The site on this target, an aminotransferase class I/classII domain-containing protein from an Acidimicrobiaceae bacterium, posed a problem of mixed chemistry. Small nonpolar side chains and exposed backbone lay close to charged groups, so a binder had to cover the former while accommodating the latter. Nothing described here was made or assayed, and all structures and outcomes were computed.

Target sequence: MAVHGTRAYADAVERTLEVTRAGQAMIEAAPYLDLVMPATLSVLAFRREGWHQADYDVWSQKLLVDGTGLVLPTAIDGEPALRLCIVNPRTNEEDLKIIIDRLA

Starting nanobody (VHH) sequence: QVQLVESGGGLVQAGGSLRLSCTASGRTSSISKMAWFRQAPGKEREFLATVVLTTDFTYYMDSVKGRFTISRDKGKNTVYLQMDSLKPEDTAVYYCTARARTPTYEMYWGQGTQVTVSS

Co-folded model of the target and the binder:
């Protein structure tokens, strides 16, 4: 029966959670970022120091146009922020580091 | 308030090494992380590396990873930047920074120390 499928699913979930925790640590270390809330499941919410809505919009559009990824601005408690959802099980820590470094 | 004093800068030949030090004084109990930045003439300030003081987690930009090492002395409010395999393009003023964990999120800056790497 689907014994390998069940284990593969559990392993993928575990990797996703590990990558999310690593992303939180990177955001907490980056002096130009502030974590908005502790990571929940595979979601990272954070703000870039000194940025307003337009800064987030320009950055997000440039990231998409460059083919690096899709990270969309959001609103948390009425203030702009970024939300990064780790939904692809192939996403690794280096992928997150690239995104976080592009926010410097 | 927090005061940061950098030391260890100077003139060094390409391929050489320097070790920068930064000592924090004042109200240091609220500091959660310390970091190094640099600014070369005519360029914007560049983040290099940070250490989170509660966990000792370190984070490096790719431009210096493998050549620079950030560390700290747990018995002192001191962080270090060991710079190896220095290149002329590493010539810059190096700044120590500290970030408070409080809601103010104040960021403190040192005066900077000059590093000059000659060919």
């Amino acid at each position: 029966m689907a014994v390998h499928g069940t284990r593969a699913y559990a392993d993928a979930v575990e990797r996703t959670l590990e990558v999310t925790r690593a992303g939180q640590a990177m955001i907490e270390a980056a002096p130009y970022l502030d974590l908005v809330m502790p990571a929940t499941l595979s979601v990272l919410a954070f703000r870039r120091e000194g940025w307003h809505q337009a800064d987030y919009d320009v950055w997000s559009q440039k990231l998409l146009v460059d083919g690096t990824g899709l990270v969309l601005p959001t609103a948390i408690d009425g203030e702009p922020a970024l939300r990064l959802c780790i939904v692809n099980p192939r996403t690794n820590e280096e992928d997150l580091k690239i995104i976080i470094d592009r926010l410097a | 308030q927090v005061q940061l004093v950098e030391s260890g800068g100077g003139l060094v030949q390409a391929g050489g090494s320097l070790r920068l030090s930064c000592t924090a004084s004042g109200r240091t109990s609220s500091i959660s992380k310390m970091a190094w930045f640099r600014q070369a003439p005519g360029k914007e300030r560049e983040f290099l590396a940070t250490v989170v003081l509660t966990t000792d987690f370190t984070y490096y930009m790719d431009s210096v990873k493998g050549r620079f090492t950030i560390s700290r002395d747990k018995g002192k409010n001191t962080v270090y930047l060991q710079m190896d395999s220095l290149k002329p393009e590493d010539t810059a003023v190096y700044y120590c920074t500290a970030r408070a964990r409080t809601p103010t999120y104040e960021m403190y800056w040192g005066q900077g120390t000059q590093v000059t790497v000659s060919s």

Residues were numbered sequentially along each chain, not by an antibody scheme. In the starting model, the binder's CDR2 lay against the target helix carrying A25, M26 and A29. Its framework met target P31 and Y32 in the following loop and K97 and D101 on another helix, while CDR3 reached target D34. Each mutant carried one binder edit and was compared with the incumbent, the best design up to that point.

## Mutant 1: F57Y

F57Y, in CDR2, was expected to enhance affinity, and it became part of the incumbent. Both rings packed against target A25 and A29. The added hydroxyl may have suited a partly exposed position, but it had no identified partner, so the contacts did not explain the gain.

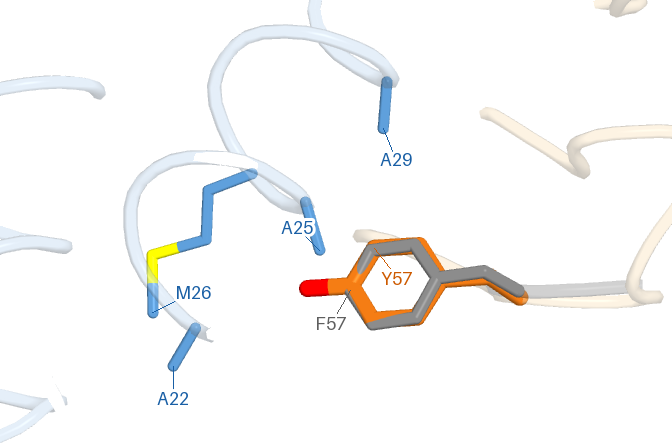
F57Y near target A25, M26 and A29, with the old side chain in gray, the new one in orange and target residues in blue. In every panel, a dashed line is a polar contact in that particular model; the text follows the consensus of the predictions, so the two can differ.

## Mutant 2: Y59H

Y59H, also in CDR2, was predicted to be harmful. Tyrosine had rested on target M26, A29 and K97 and hydrogen-bonded to D101. Histidine kept that bond and the K97 contact but lost M26 and A29, suggesting that the smaller, more polar ring covered the helix less well.

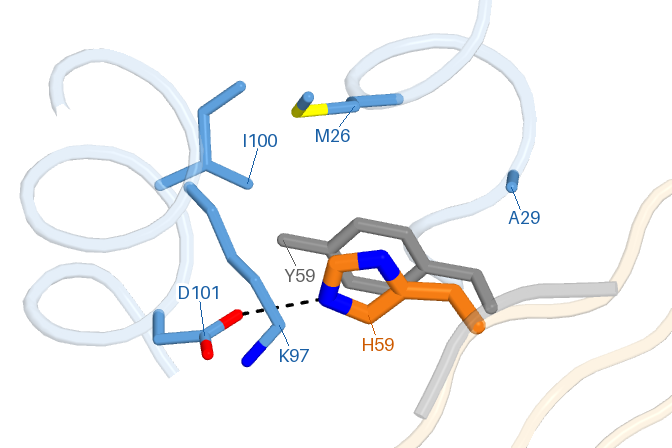
Y59H with target M26, A29, K97 and D101.

## Mutant 3: K33L

In CDR1, K33L was predicted to be helpful and joined F57Y in the incumbent. Leucine gave up lysine's hydrogen bond to the backbone of target E28 but still touched A29. Elsewhere, binder R99 gained a hydrogen bond to the backbone of target L33, and binder Y105 came off target D34. A compact nonpolar group may have been easier to bury beside alanine than a charge, although the CDR3 changes could also have contributed.

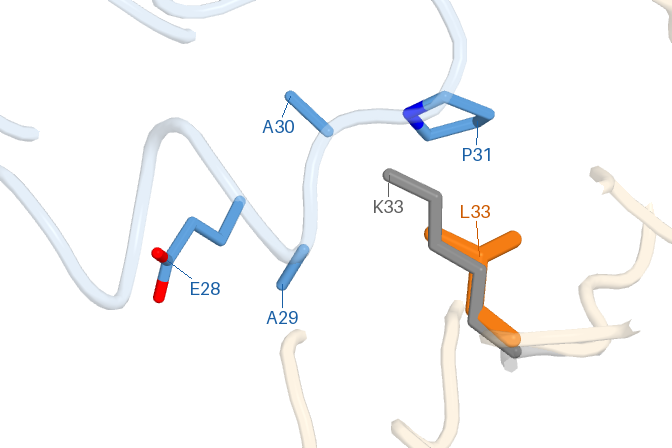
K33L beside target E28, A29, A30 and P31.

## Mutant 4: T50P

The CDR2 edit T50P was expected to reduce affinity sharply. Threonine had both packed on target A29 and hydrogen-bonded to its backbone, whereas the mutant could not be placed reliably on the target. Proline has no hydrogen bond donor and constrains the chain, and either property could have been responsible.

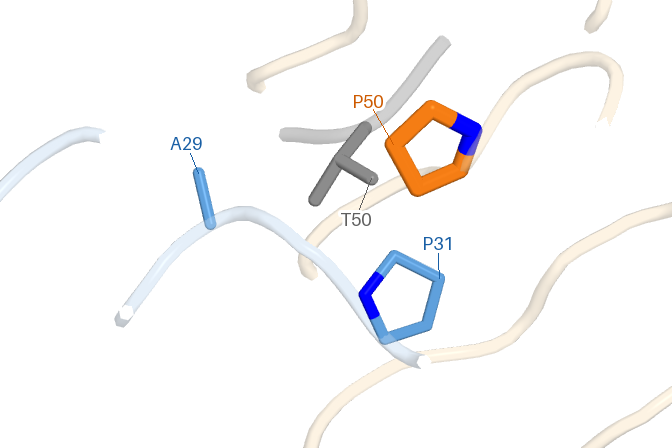
T50P near target A29 and P31.

## Mutant 5: Y57W

Y57W was predicted to be very harmful. Tyrosine's fit against target A25 and A29 gave way to a model with no dependable binding mode. The larger indole may have been too bulky for this stretch of helix.

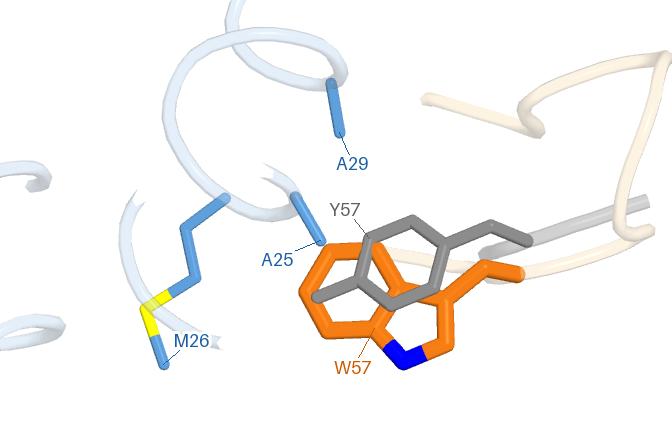
Y57W with target A25, M26 and A29.

## Mutant 6: Y105R

Y105R, in CDR3, was predicted to be harmless but no better, so the incumbent stayed. Tyrosine had by then hydrogen-bonded to the backbone of target P31 and leaned on E49. Arginine instead lay against target D34 and formed a salt bridge with it, apparently an even trade.

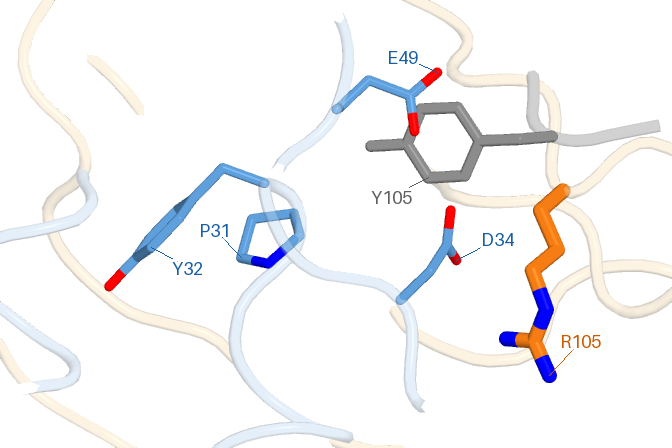
Y105R among target P31, Y32, D34 and E49.

## Mutant 7: L33F

Binder edit L33F was expected to reduce affinity. Leucine had touched target A29, while phenylalanine touched P31 instead. Both are nonpolar, so shape was the likelier cause: the rigid ring may not have fitted where leucine did.

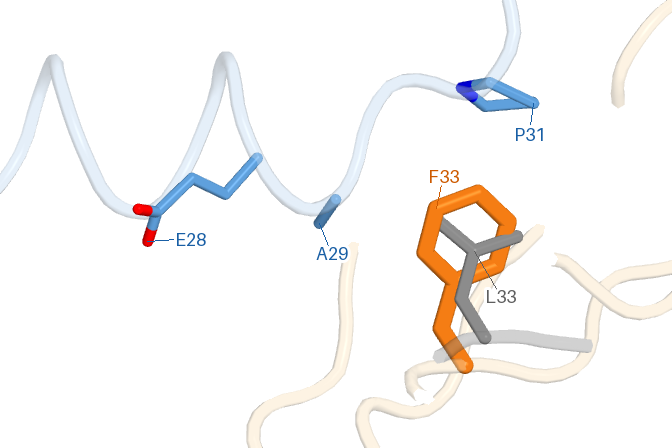
Binder L33F near target E28, A29 and P31.

## Mutant 8: S32Y

Affinity was expected to stay about level with S32Y in CDR1, and the edit was not kept. Serine had made no persistent contact with the target, and tyrosine only grazed E28. The position seemed too peripheral for the extra bulk to matter.

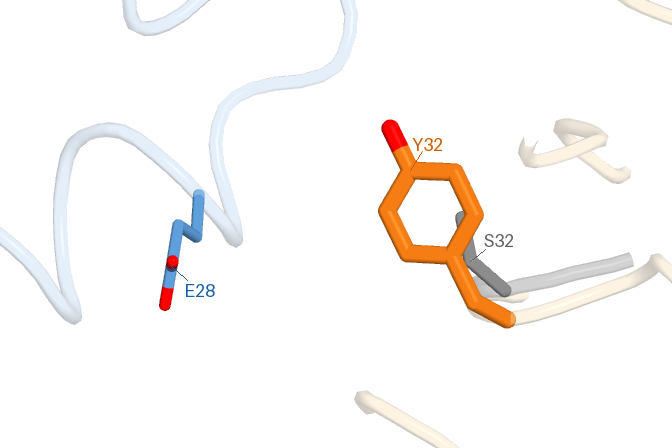
Binder S32Y and target E28.

## Mutant 9: Y59S

Y59S was predicted to be strongly harmful. Serine merely brushed target K97, forfeiting tyrosine's packing on M26 and A29 and its hydrogen bond to D101. Binder Y57 also lost target A25. A hydroxyl on so short a side chain evidently could not stand in for one at the end of a ring.

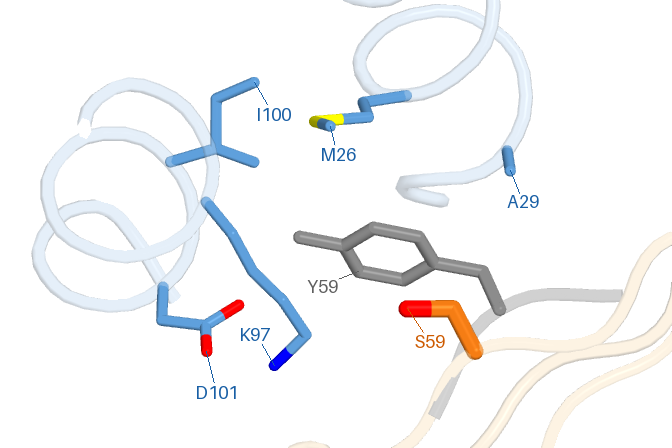
Y59S with target M26, A29, K97 and D101.

## Mutant 10: Y105E

Y105E came out as harmless in the prediction, without displacing the incumbent. Glutamate lost tyrosine's contacts with target P31 and E49 and sat near the like charge of D34, while binder R99 gained packing on P31. That either charge was tolerated suggested an exposed position where water screened the interaction.

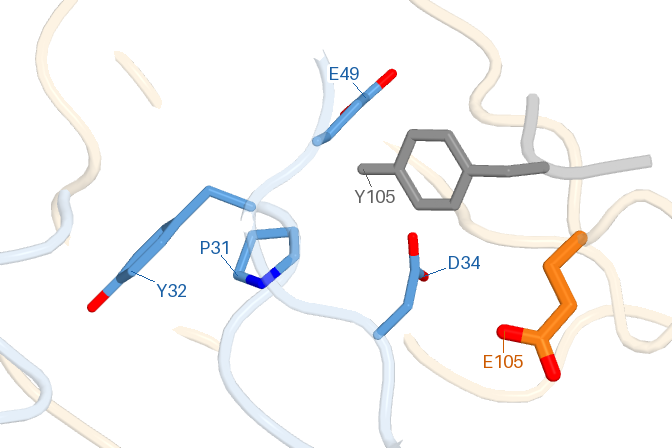
Y105E among target P31, Y32, D34 and E49.

## Mutant 11: Y59M

A large reduction in affinity was expected from Y59M. Methionine preserved the packing on target M26 and A29 and added A30, but the hydrogen bond to D101 was gone. Nonpolar coverage alone therefore appeared insufficient.

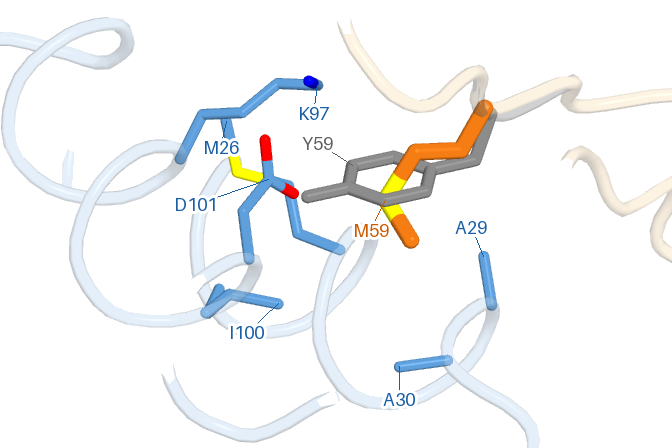
Y59M with target M26, A29, A30 and D101.

## Mutant 12: Y59R

Y59R was predicted to be severely harmful. Arginine formed a salt bridge with target D101 and a hydrogen bond to target Y32, but abandoned M26 and A29. Binder T50 lost both its interactions with target A29, and binder Y57 lost target A25. The new polar contacts seemingly could not repay this loosening of CDR2 from the helix.

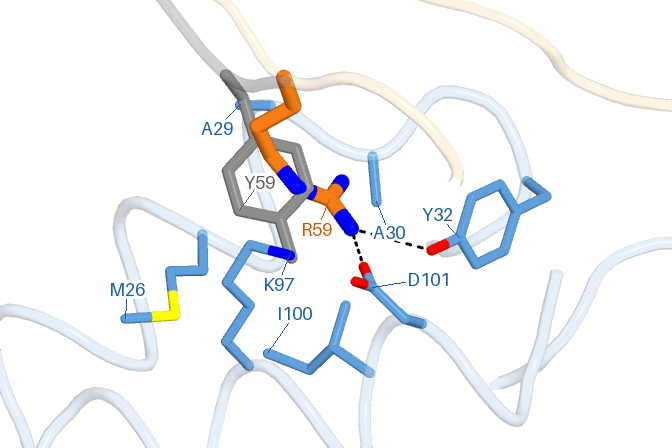
Y59R with target M26, A29, Y32 and D101.

## Mutant 13: R99W

In CDR3, R99W was expected to reduce affinity greatly. Arginine had paired with target D34 and hydrogen-bonded to the backbone of target L33; with tryptophan, no credible complex emerged. A bulky neutral ring could not supply the salt bridge and may also have crowded the site.

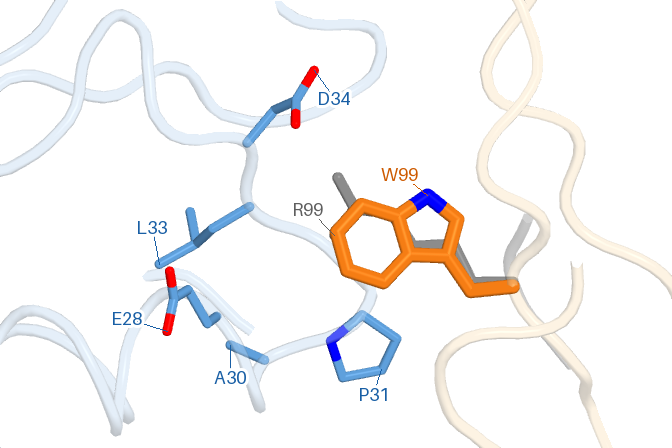
R99W laid onto the earlier design's pose, near target P31, L33 and D34.

## Mutant 14: Y105N

The prediction for Y105N was a harmless edit with no advantage, and it was set aside. Asparagine exchanged tyrosine's contacts at target P31 and E49 for packing and a hydrogen bond at D34. As with arginine and glutamate, different contacts gave much the same result.

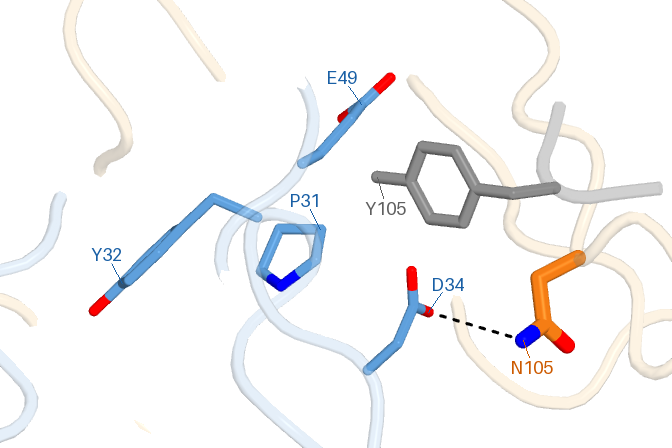
Y105N among target P31, Y32, D34 and E49.

## Mutant 15: Y59F

Y59F was predicted to be highly harmful. It removed only the hydroxyl that had bonded to target D101, yet the binder's placement became uncertain, so packing on M26 and A29 could not be assessed. Together with the methionine result, this pointed to that hydrogen bond as an important anchor.

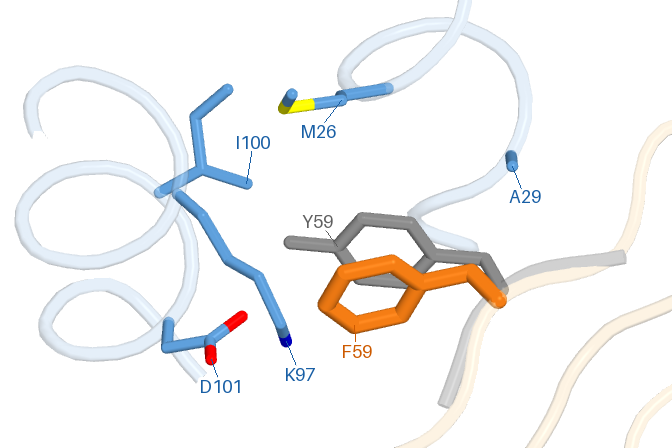
Y59F laid onto the earlier design's pose, near target M26, A29 and D101.

## Mutant 16: Y57K

With Y57K, affinity was expected to fall steeply. Tyrosine had covered target A25 and A29, whereas lysine held no lasting contact. The alanines offered nothing to a charge, and a flexible chain was probably a poor substitute for a flat ring.

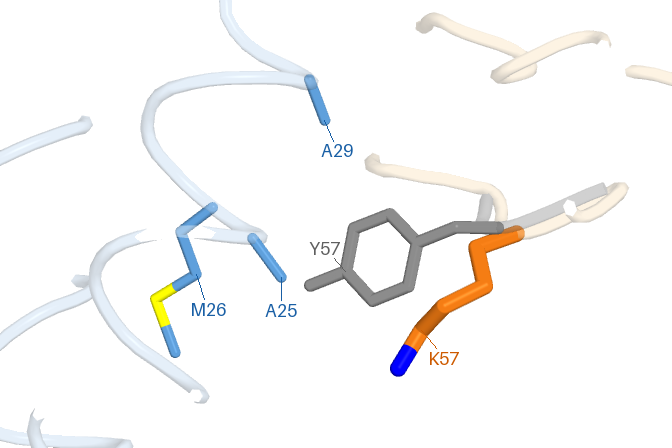
Y57K with target A25, M26 and A29.

## Mutant 17: R99V

R99V was predicted to be markedly harmful. Valine could reproduce neither arginine's salt bridge to target D34 nor its side-chain hydrogen bonding, and the model settled on no trustworthy arrangement. Since a small replacement fared as poorly as a large one, loss of arginine's polar contacts was a likelier common cause than crowding.

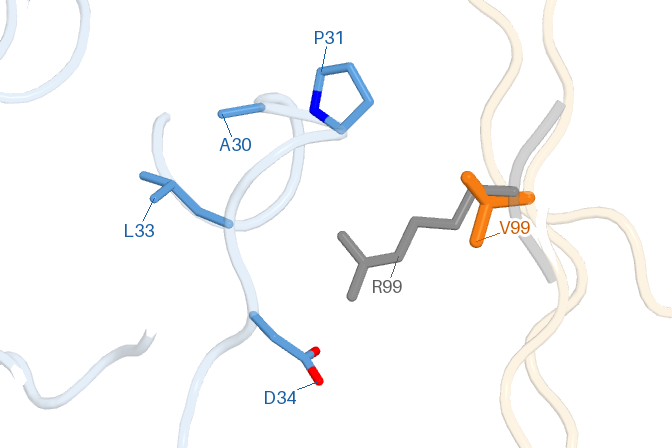
R99V laid onto the earlier design's pose, near target P31, L33 and D34.

## Mutant 18: Y59D

Y59D was expected to reduce affinity substantially. Aspartate formed a salt bridge with target K97, but it lost M26 and A29 and put a negative charge beside D101, tyrosine's former partner. Binder D62 lost its own bridge to K97, and binder Y57 left target A25. New packing of binder A35 on target P31 and binder F47 on target A104 apparently did not compensate.

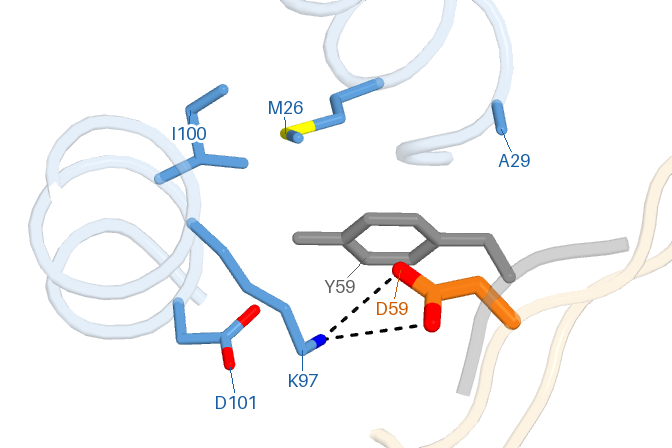
Y59D with target M26, A29, K97 and D101.

## The resulting design

The best design carried F57Y+K33L. It was predicted to bind better than the starting nanobody, with moderate confidence in the modelled interface.

Final sequence: QVQLVESGGGLVQAGGSLRLSCTASGRTSSISLMAWFRQAPGKEREFLATVVLTTDYTYYMDSVKGRFTISRDKGKNTVYLQMDSLKPEDTAVYYCTARARTPTYEMYWGQGTQVTVSS

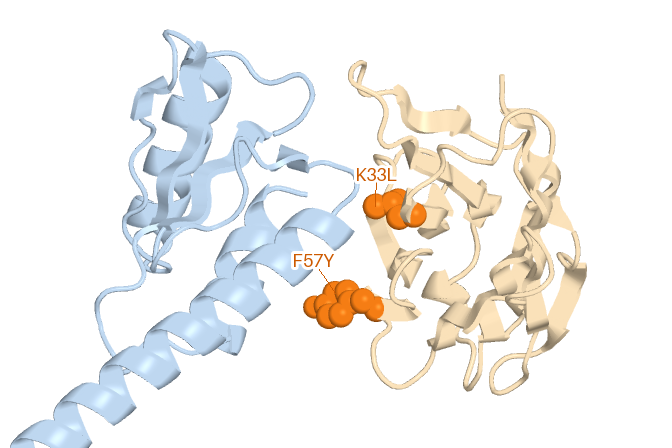
The final complex, with the target in pale blue, the binder in pale orange and the side chains that differ from the start as orange spheres.

## What the target asked of a binder

The predictions favored close, largely uncharged packing around target A29, flanked by polar anchors. Binder position 59 needed tyrosine, the only residue tried that both covered target M26 and A29 and bonded to D101. Binder position 99 favored arginine, which engaged target D34 and the adjacent backbone. On the helix, the binder did best with tyrosine at 57, leucine at 33 and threonine rather than proline at 50.

Binder F37, F47 and M107 packed on target P31, binder V52 on A29, and binder Y60 to D62 met the K97 and D101 region, but none of these was varied. Binder positions 105 and 32 tolerated the replacements tried, without benefit.

The predictions argued against oversized rings at binder positions 33 and 57, lysine at either, and nonpolar replacements for R99. They also disfavored giving up the dual role of binder Y59 for a new salt bridge.